# Substitutions in a minibinder against an ArsR family regulator

The target is an ArsR family DNA-binding transcriptional regulator from Microbacteriaceae.

Target sequence: MNSFAVLADPVRRRMVELLSEAEAPAGRIGAVVMAEFGIGQPAVSNQLRVLREAEIVSAERQGSQRIYRIVPGALDDIAAWVDRYGRLWSQRLDALETELARESSGGHGSARPDGGR

Starting binder sequence: SLEEEIEAIREFQRELREASSEVQTERRAGRLSPEALRRFLDKVAEAMEEFSEEHIEEFIRTWLAER

This is the structural model for those sequences.
Amino acid sequence: MNSFAVLADPVRRRMVELLSEAEAPAGRIGAVVMAEFGIGQPAVSNQLRVLREAEIVSAERQGSQRIYRIVPGALDDIAAWVDRYGRLWSQRLDALETELARESSGGHGSARPDGGR
Amino acid sequence: SLEEEIEAIREFQRELREASSEVQTERRAGRLSPEALRRFLDKVAEAMEEFSEEHIEEFIRTWLAER
């Protein structure tokens, strides 16, 4: 499930941004990220491969070029993960805050008798 | 303080959810802006690193154990 961990890399995030605007050959993607991040062509190819293996982008041959695009549904899959992440932790944090509030509420009928010795 | 850390995690989760919702709304309308996508992907990266499930679980466990 940590296939989305590939998005921790800012170059890969920039590639996803570019491809969300329009599908493109590797050279166009490369020109932008090489200029912005100072990386070379082998690194561009490697980053696209990582995104393809994570199924966030795909490549299709169109004539003599390979055209990269966002996998349909990839952004939906990330959003679904975000929803699960939020529900899980909202429940756990609510429970923690409730426990903290109970410990902070003094003077209730269950007050500690030994505190008055 | 623990309350401040809980609020930081809740604020992050609100921001992540809002960024995700904005992207999904714009995608369904056929008009996803680069700024919305960038904000979302940046928040996803934070969720994989600084606010990872493992880091949040360790935070909660440590605080419960120290009470």
């Amino acid at each position: 499930m940590n296939s989305f961990a590939v998005l921790a890399d800012p170059v890969r995030r920039r590639m996803v941004e570019l491809l969300s605007e329009a599908e493109a050959p590797a050279g166009r993607i490369g020109a932008v990220v090489m200029a912005e991040f100072g990386i070379g062509q082998p690194a561009v190819s490697n980053q696209l491969r990582v995104l393809r293996e994570a199924e966030i982008v795909s490549a299709e041959r169109q004539g003599s070029q390979r055209i990269y695009r966002i996998v349909p549904g990839a952004l939906d899959d990330i959003a679904a993960w975000v929803d699960r992440y939020g529900r899980l932790w909202s429940q756990r944090l609510d429970a923690l805050e409730t426990e903290l509030a109970r410990e902070s509420s003094g003077g209730h009928g269950s007050a500690r008798p030994d505190g008055g010795r | 303080s623990l309350e401040e850390e809980i609020e930081a995690i809740r604020e992050f989760q609100r921001e992540l959810r809002e960024a995700s919702s904005e992207v999904q709304t714009e995608r369904r309308a056929g008009r996803l802006s680069p700024e919305a996508l960038r904000r979302f992907l940046d928040k996803v990266a934070e969720a994989m690193e600084e606010f990872s499930e493992e880091h949040i679980e360790e935070f909660i466990r440590t605080w419960l154990a120290e009470r």

Every structure and outcome here is a prediction, and none comes from measurement.

## Step 1: p.Glu57Ala

Q: In the starting design, the first parent, helix 3 residue Glu57 touches target Trp89 and forms a salt bridge with target Arg92. Is p.Glu57Ala a predicted gain, loss or neutral change for binding?

A: A predicted loss, so the parent stays. Ala57 still touches Trp89, but the bridge disappears, as does a hydrogen bond from binder Gln24 to target Asp76. The cost may lie in the shorter side chain rather than the missing charge.

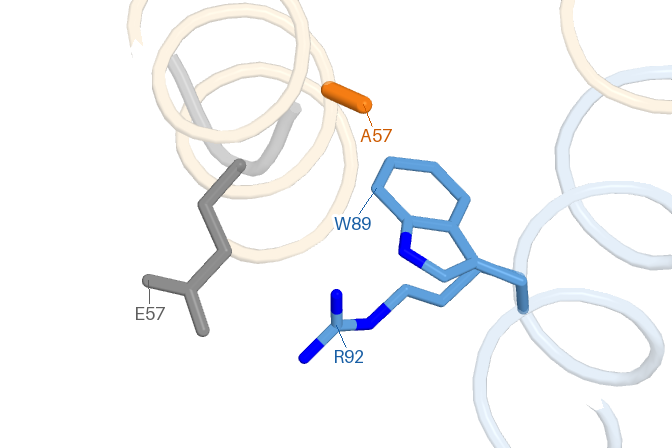
Binder p.Glu57Ala, with the old side chain gray, the new one orange, and target Trp89 and Arg92 blue. Each close-up shows one of several predicted models, with close polar atoms joined by dashes; the discussion ignores those that don't recur across predictions.

## Step 2: p.Leu41Glu/p.Ile56Leu

Q: Binder Leu41 (helix 2) rests against target Arg13 and Val16, and binder Ile56 (helix 3) against target Trp89. If only improved binders merit the budget, does p.Leu41Glu/p.Ile56Leu qualify?

A: It doesn't; predicted binding falls sharply, and the parent stays. No reliable bound structure emerges. Burying a charge beside Val16 is a plausible cause, but the two substitutions cannot be separated.

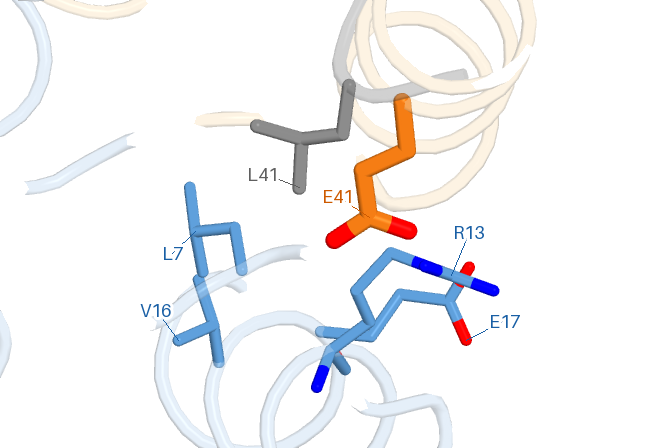
Binder p.Leu41Glu with target Leu7, Arg13, Val16 and Glu17.

## Step 3: p.Glu57Leu

Q: Binder Glu57 lies against target Trp89 and pairs with target Arg92. Is the p.Glu57Leu variant predicted to be a stronger binder?

A: No, it is expected to bind about as well, and Glu57 stays. Leucine keeps the Trp89 contact without the salt bridge. Since alanine does worse, leucine's larger nonpolar surface probably makes up for the missing charge pair.

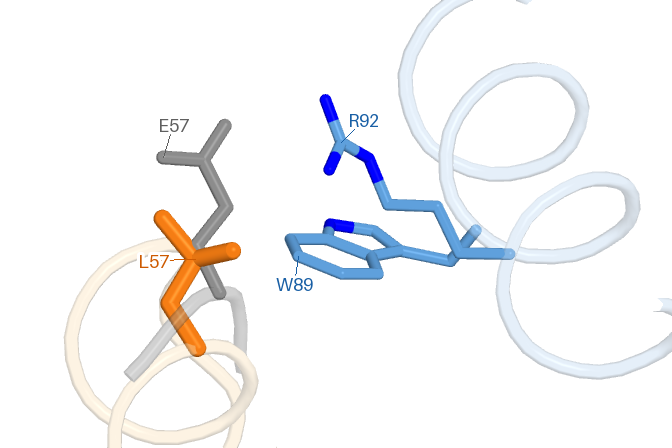
Binder p.Glu57Leu with target Trp89 and Arg92.

## Step 4: p.Ile9Ser/p.Leu37Ile

Q: Binder Ile9 (helix 1) meets target Leu93, while binder Leu37 (helix 2) meets target Glu17 and Leu75. Is p.Ile9Ser/p.Leu37Ile predicted to improve on the parent?

A: No, it is a large predicted setback and is dropped. The binder cannot be placed with confidence. Serine removes nonpolar surface, and isoleucine branches closer to the backbone than leucine, so either could spoil the fit.

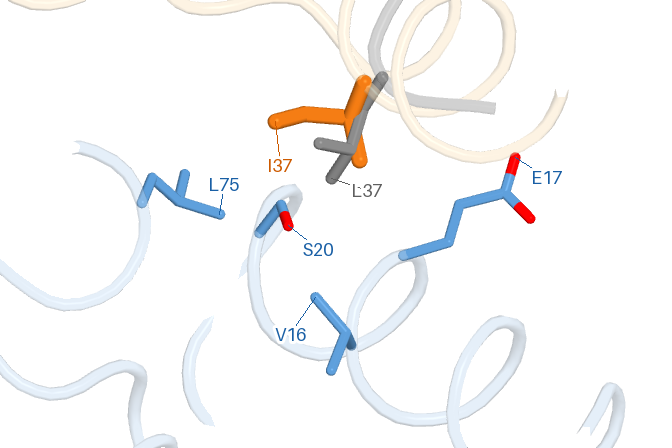
Binder p.Leu37Ile with target Val16, Glu17, Ser20 and Leu75.

## Step 5: p.Ala47Ile

Q: Binder Ala47, in helix 2, sits against target Trp81 and Tyr85. Does p.Ala47Ile weaken the interaction?

A: Yes, the predicted interaction weakens greatly, and Ala47 stays. The modelled complex is too uncertain to show new contacts. The space beside these aromatic rings probably accepts a methyl group but not a bulky, branched side chain.

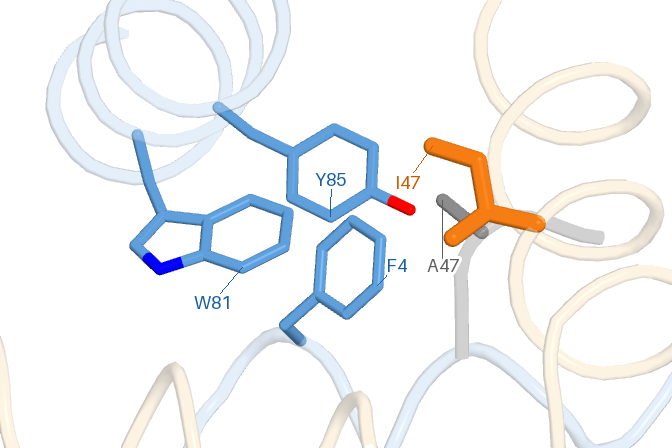
Binder p.Ala47Ile with target Phe4, Trp81 and Tyr85.

## Step 6: p.Phe51Ile

Q: Binder Phe51, in helix 2, makes a backbone hydrogen bond to target Tyr85. Is p.Phe51Ile a gain or a loss for binding?

A: Seemingly a large loss, as computed, so Phe51 stays. No dependable binding arrangement is found. Isoleucine has the same backbone groups, so the hydrogen bond alone does not explain this; the ring may support the local packing.

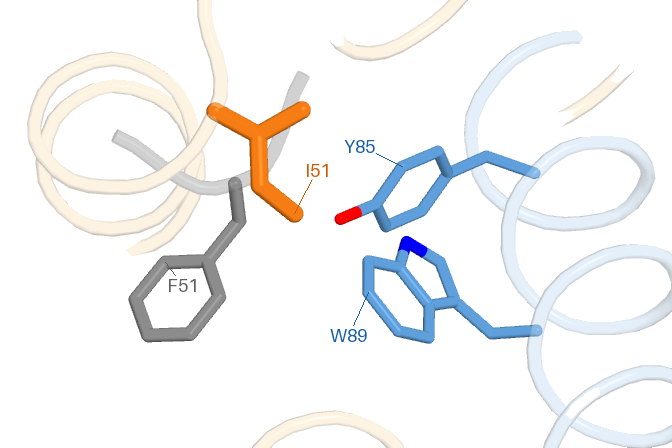
Binder p.Phe51Ile with target Tyr85 and Trp89.

## Step 7: p.Glu49Asp

Q: Binder Glu49, in helix 2, touches target Ala8. Should p.Glu49Asp be labelled gain, loss or neutral?

A: Neutral for predicted binding, and the parent is kept. The shorter aspartate retains the charge but makes no consistent contact with the target, which suggests that reaching Ala8 contributes little.

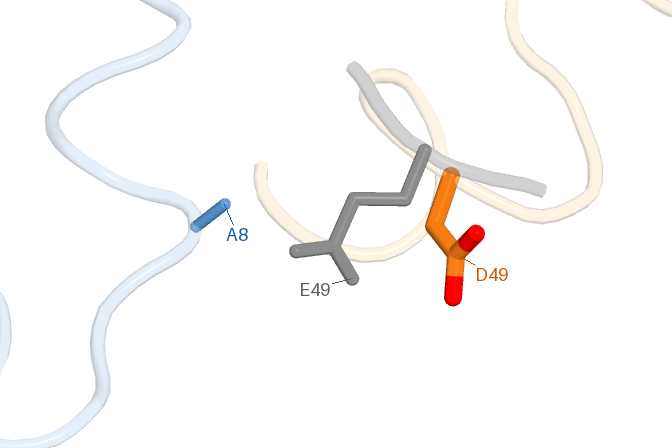
Binder p.Glu49Asp with target Ala8.

## Step 8: p.Glu53Pro

Q: Binder Glu53, early in helix 3, lies against target Tyr85 and Trp89. With a budget only for better binders, does p.Glu53Pro qualify?

A: It doesn't; predicted binding goes down, and Glu53 stays. Proline touches the same residues, so the contacts offer no explanation. Its ring restricts the backbone and may shift how the helix begins.

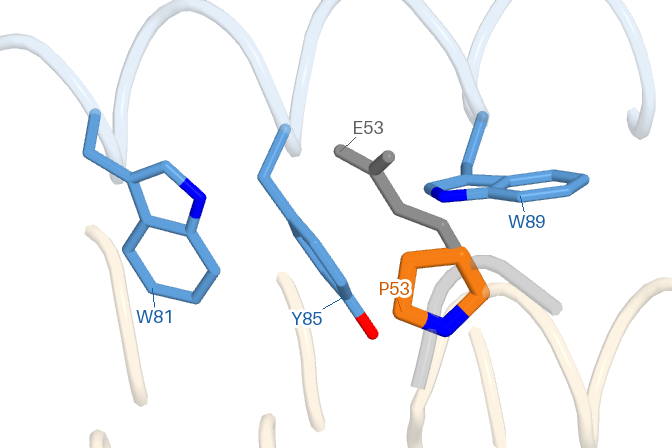
Binder p.Glu53Pro with target Trp81, Tyr85 and Trp89.

## Step 9: p.Leu2Phe/p.Gln24Asn

Q: In binder helix 1, Leu2 touches target Leu100, while Gln24 touches target Ala79 and hydrogen-bonds to target Asp76. Is the p.Leu2Phe/p.Gln24Asn variant a stronger binder?

A: No, it is predicted to be weaker and is set aside. Phe2 finds no stable contact and Asn24 only grazes Asp76 and Ala79, although binder Ile60 now reaches target Arg92. Loosening at either end of helix 1 could be responsible.

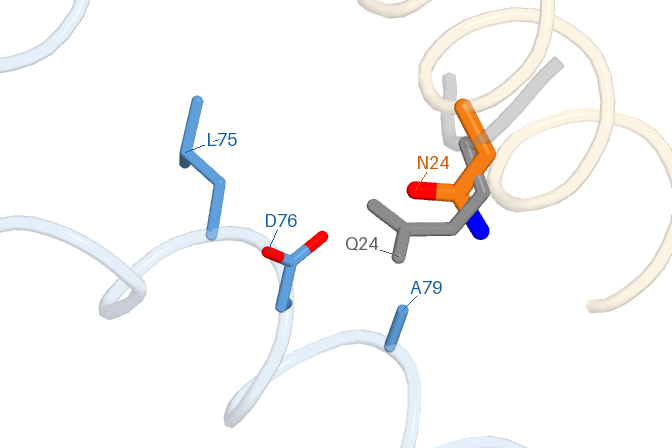
Binder p.Gln24Asn with target Leu75, Asp76 and Ala79.

## Step 10: p.Phe12Trp/p.Arg67His

Q: Binder Phe12 (helix 1) contacts target Tyr85, and the binder's terminal Arg67 forms a salt bridge with target Glu103. Is p.Phe12Trp/p.Arg67His an improvement on the parent?

A: No, it is predicted to be far worse, and the parent stays. There is no trustworthy model of this complex. Tryptophan may crowd Tyr85, and the shorter, mostly neutral histidine is unlikely to keep the bridge, but neither is tested alone.

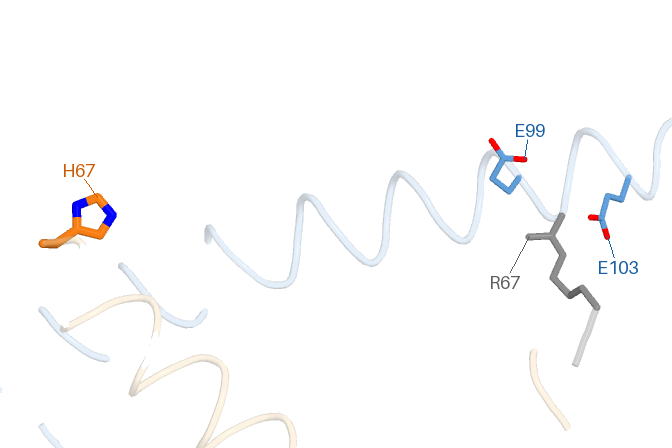
Binder p.Arg67His, laid onto the parent's pose, with target Glu99 and Glu103.

## Step 11: p.Ser20Lys/p.Leu64Arg

Q: Binder Ser20 (helix 1) touches target Val82, and binder Leu64 (helix 3) touches target Leu96. Does p.Ser20Lys/p.Leu64Arg weaken the interaction?

A: No, the predicted interaction tightens, and this variant becomes the parent. Lys20 lies across target Ala79 and Val82 and forms a salt bridge with target Asp83. Arg64 has no consistent partner here, and binder Gln24 loses its hold on target Asp76 and Ala79. Lysine's hydrocarbon stem and charged tip seem suited to a nonpolar patch edged by an acid, though the gain belongs to the pair of substitutions.

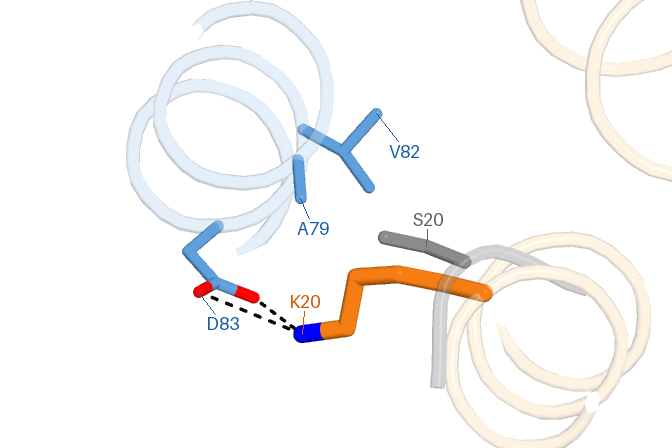
Binder p.Ser20Lys with target Ala79, Val82 and Asp83.

## Step 12: p.Trp63Tyr

Q: Binder Trp63, in helix 3, rests on target Leu96 and Glu99. Would you call p.Trp63Tyr a gain or a loss?

A: Seemingly neither; predicted binding is a wash, and Trp63 stays. Tyrosine keeps the same partners, so either aromatic ring appears adequate. Elsewhere, binder Arg10 gains a hydrogen bond to the backbone of target Leu93 and binder Glu53 meets target Tyr85, without evident benefit.

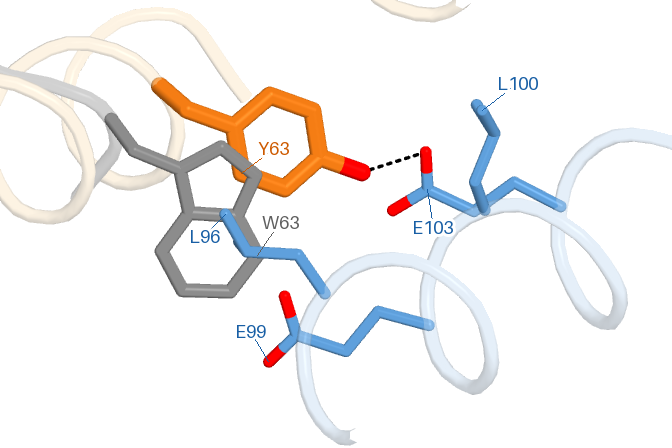
Binder p.Trp63Tyr with target Leu96, Glu99, Leu100 and Glu103.

## Step 13: p.Lys20Leu

Q: Binder Lys20 covers target Ala79 and Val82 and pairs with target Asp83. Is p.Lys20Leu a gain, a loss or neutral?

A: A large predicted loss, so Lys20 stays. Leucine still covers Ala79 and Val82 but cannot pair with Asp83. This suggests that the charged tip matters and that nonpolar contact alone does not replace it.

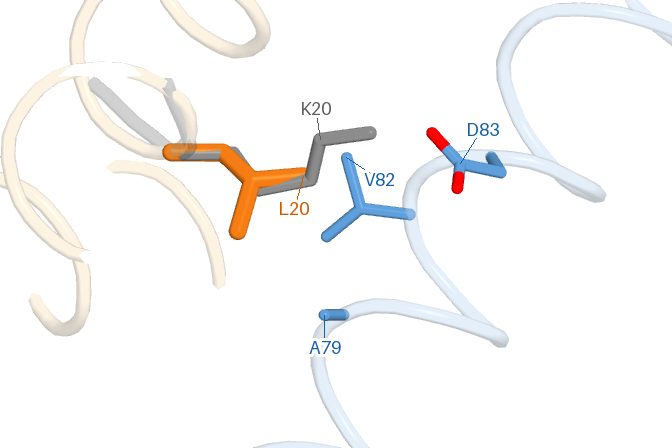
Binder p.Lys20Leu with target Ala79, Val82 and Asp83.

## Step 14: p.Lys20Arg/p.Gln24Asp

Q: Binder Lys20 bridges to target Asp83, while binder Gln24, one turn along, now only brushes target Ala79. If the budget covers only improvements, does p.Lys20Arg/p.Gln24Asp qualify?

A: It doesn't; computed binding drops, and the parent stays. Arg20 keeps the bridge and the contacts with target Ala79 and Val82, whereas Asp24 has no lasting partner. Aspartate may be unwelcome near target Asp76, or arginine may fit less well; the contacts do not decide.

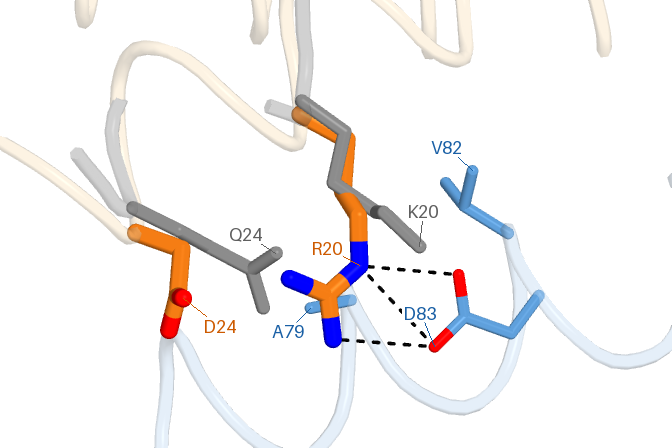
Binder p.Lys20Arg/p.Gln24Asp with target Ala79, Val82 and Asp83.

## Step 15: p.Met48Val

Q: Binder Met48, in helix 2, contacts target Phe4, Ala5 and Trp81. Is the p.Met48Val variant a stronger binder?

A: Yes, it is predicted to be stronger and becomes the parent. Valine keeps Ala5 and Trp81 but gives up Phe4, so added contact is not the explanation. A compact side chain may fit more easily and sacrifice less flexibility on binding.

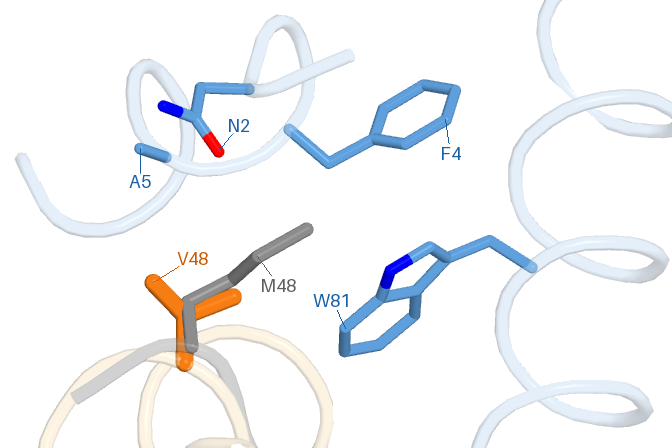
Binder p.Met48Val with target Asn2, Phe4, Ala5 and Trp81.

## Step 16: p.Arg27Leu

Q: Binder Arg27, in helix 1, leans on target Leu75 and forms a salt bridge with target Asp76. Does p.Arg27Leu improve on the parent?

A: No, predicted binding is far worse, and Arg27 stays. Leucine keeps Leu75 but loses the bridge. In binder helix 2, Val44 gains target Phe4, while Arg38, Leu41 and Ala45 lose packing against target Glu17, Val16 and Arg13, respectively. The bridge may therefore help seat the neighbouring helix too.

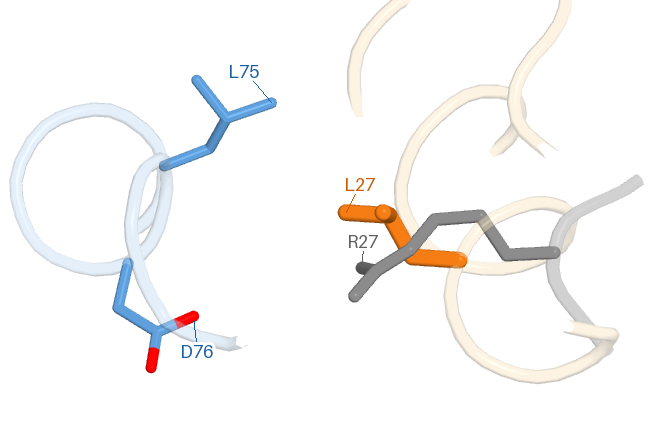
Binder p.Arg27Leu with target Leu75 and Asp76.

## Step 17: p.Leu32Ser/p.Arg38Leu

Q: Binder Leu32, in a loop, just grazes target Leu75, and binder Arg38 (helix 2) lies against target Glu17 in a salt bridge. Does p.Leu32Ser/p.Arg38Leu weaken the interaction?

A: Yes, the modelled interaction weakens, and the parent stays. Ser32 hydrogen-bonds to the backbone of target Ser20, while Leu38 touches target Arg13 and Glu17 without a charge pair. The lost bridge may outweigh the new bond, though neither substitution is isolated.

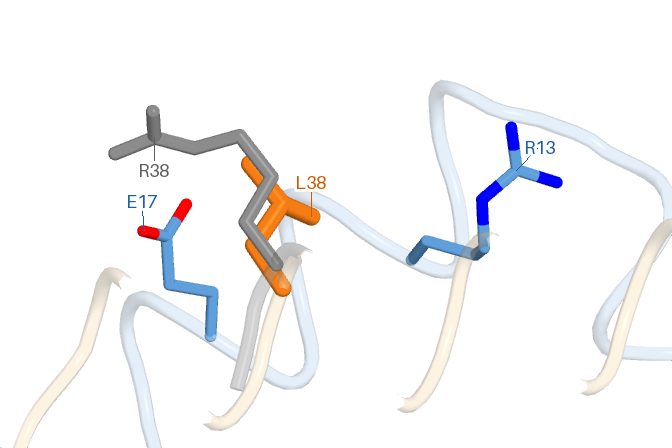
Binder p.Arg38Leu with target Arg13 and Glu17.

## The resulting design: p.Ser20Lys/p.Met48Val/p.Leu64Arg

The best design carries the substitutions from steps 11 and 15 and is predicted to bind far better than the start. Its interface is modelled with confidence, and binder Arg64 now forms a salt bridge with target Glu99.

Final binder sequence: SLEEEIEAIREFQRELREAKSEVQTERRAGRLSPEALRRFLDKVAEAVEEFSEEHIEEFIRTWRAER

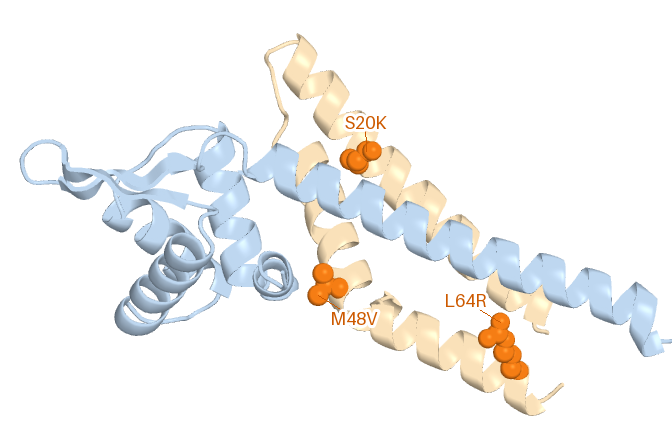
The final complex, with the target pale blue, the binder pale orange and the side chains that differ from the start as orange spheres.

## What this target wants from a binder

The predictions favor a closely fitted nonpolar core bordered by salt bridges. The clearest support is for long, positive side chains at binder positions 20 and 27, facing target Asp83 and Asp76. Binder Arg38 and Arg67, facing target Glu17 and Glu103, may help too, though that evidence comes from paired substitutions.

Around target Trp81, Tyr85 and Trp89, the predictions favor a small binder residue at 47, compact valine at 48 and phenylalanine at 51. Binder Ile9, Phe12, Leu37 and Leu41 also seem worth keeping, again judging from pairs. Aspartate at 49, leucine at 57 and tyrosine at 63 are tolerated without predicted gain.

The changes to avoid, by these predictions, are leucine at 20 or 27, isoleucine at 47 or 51, proline at 53 and alanine at 57.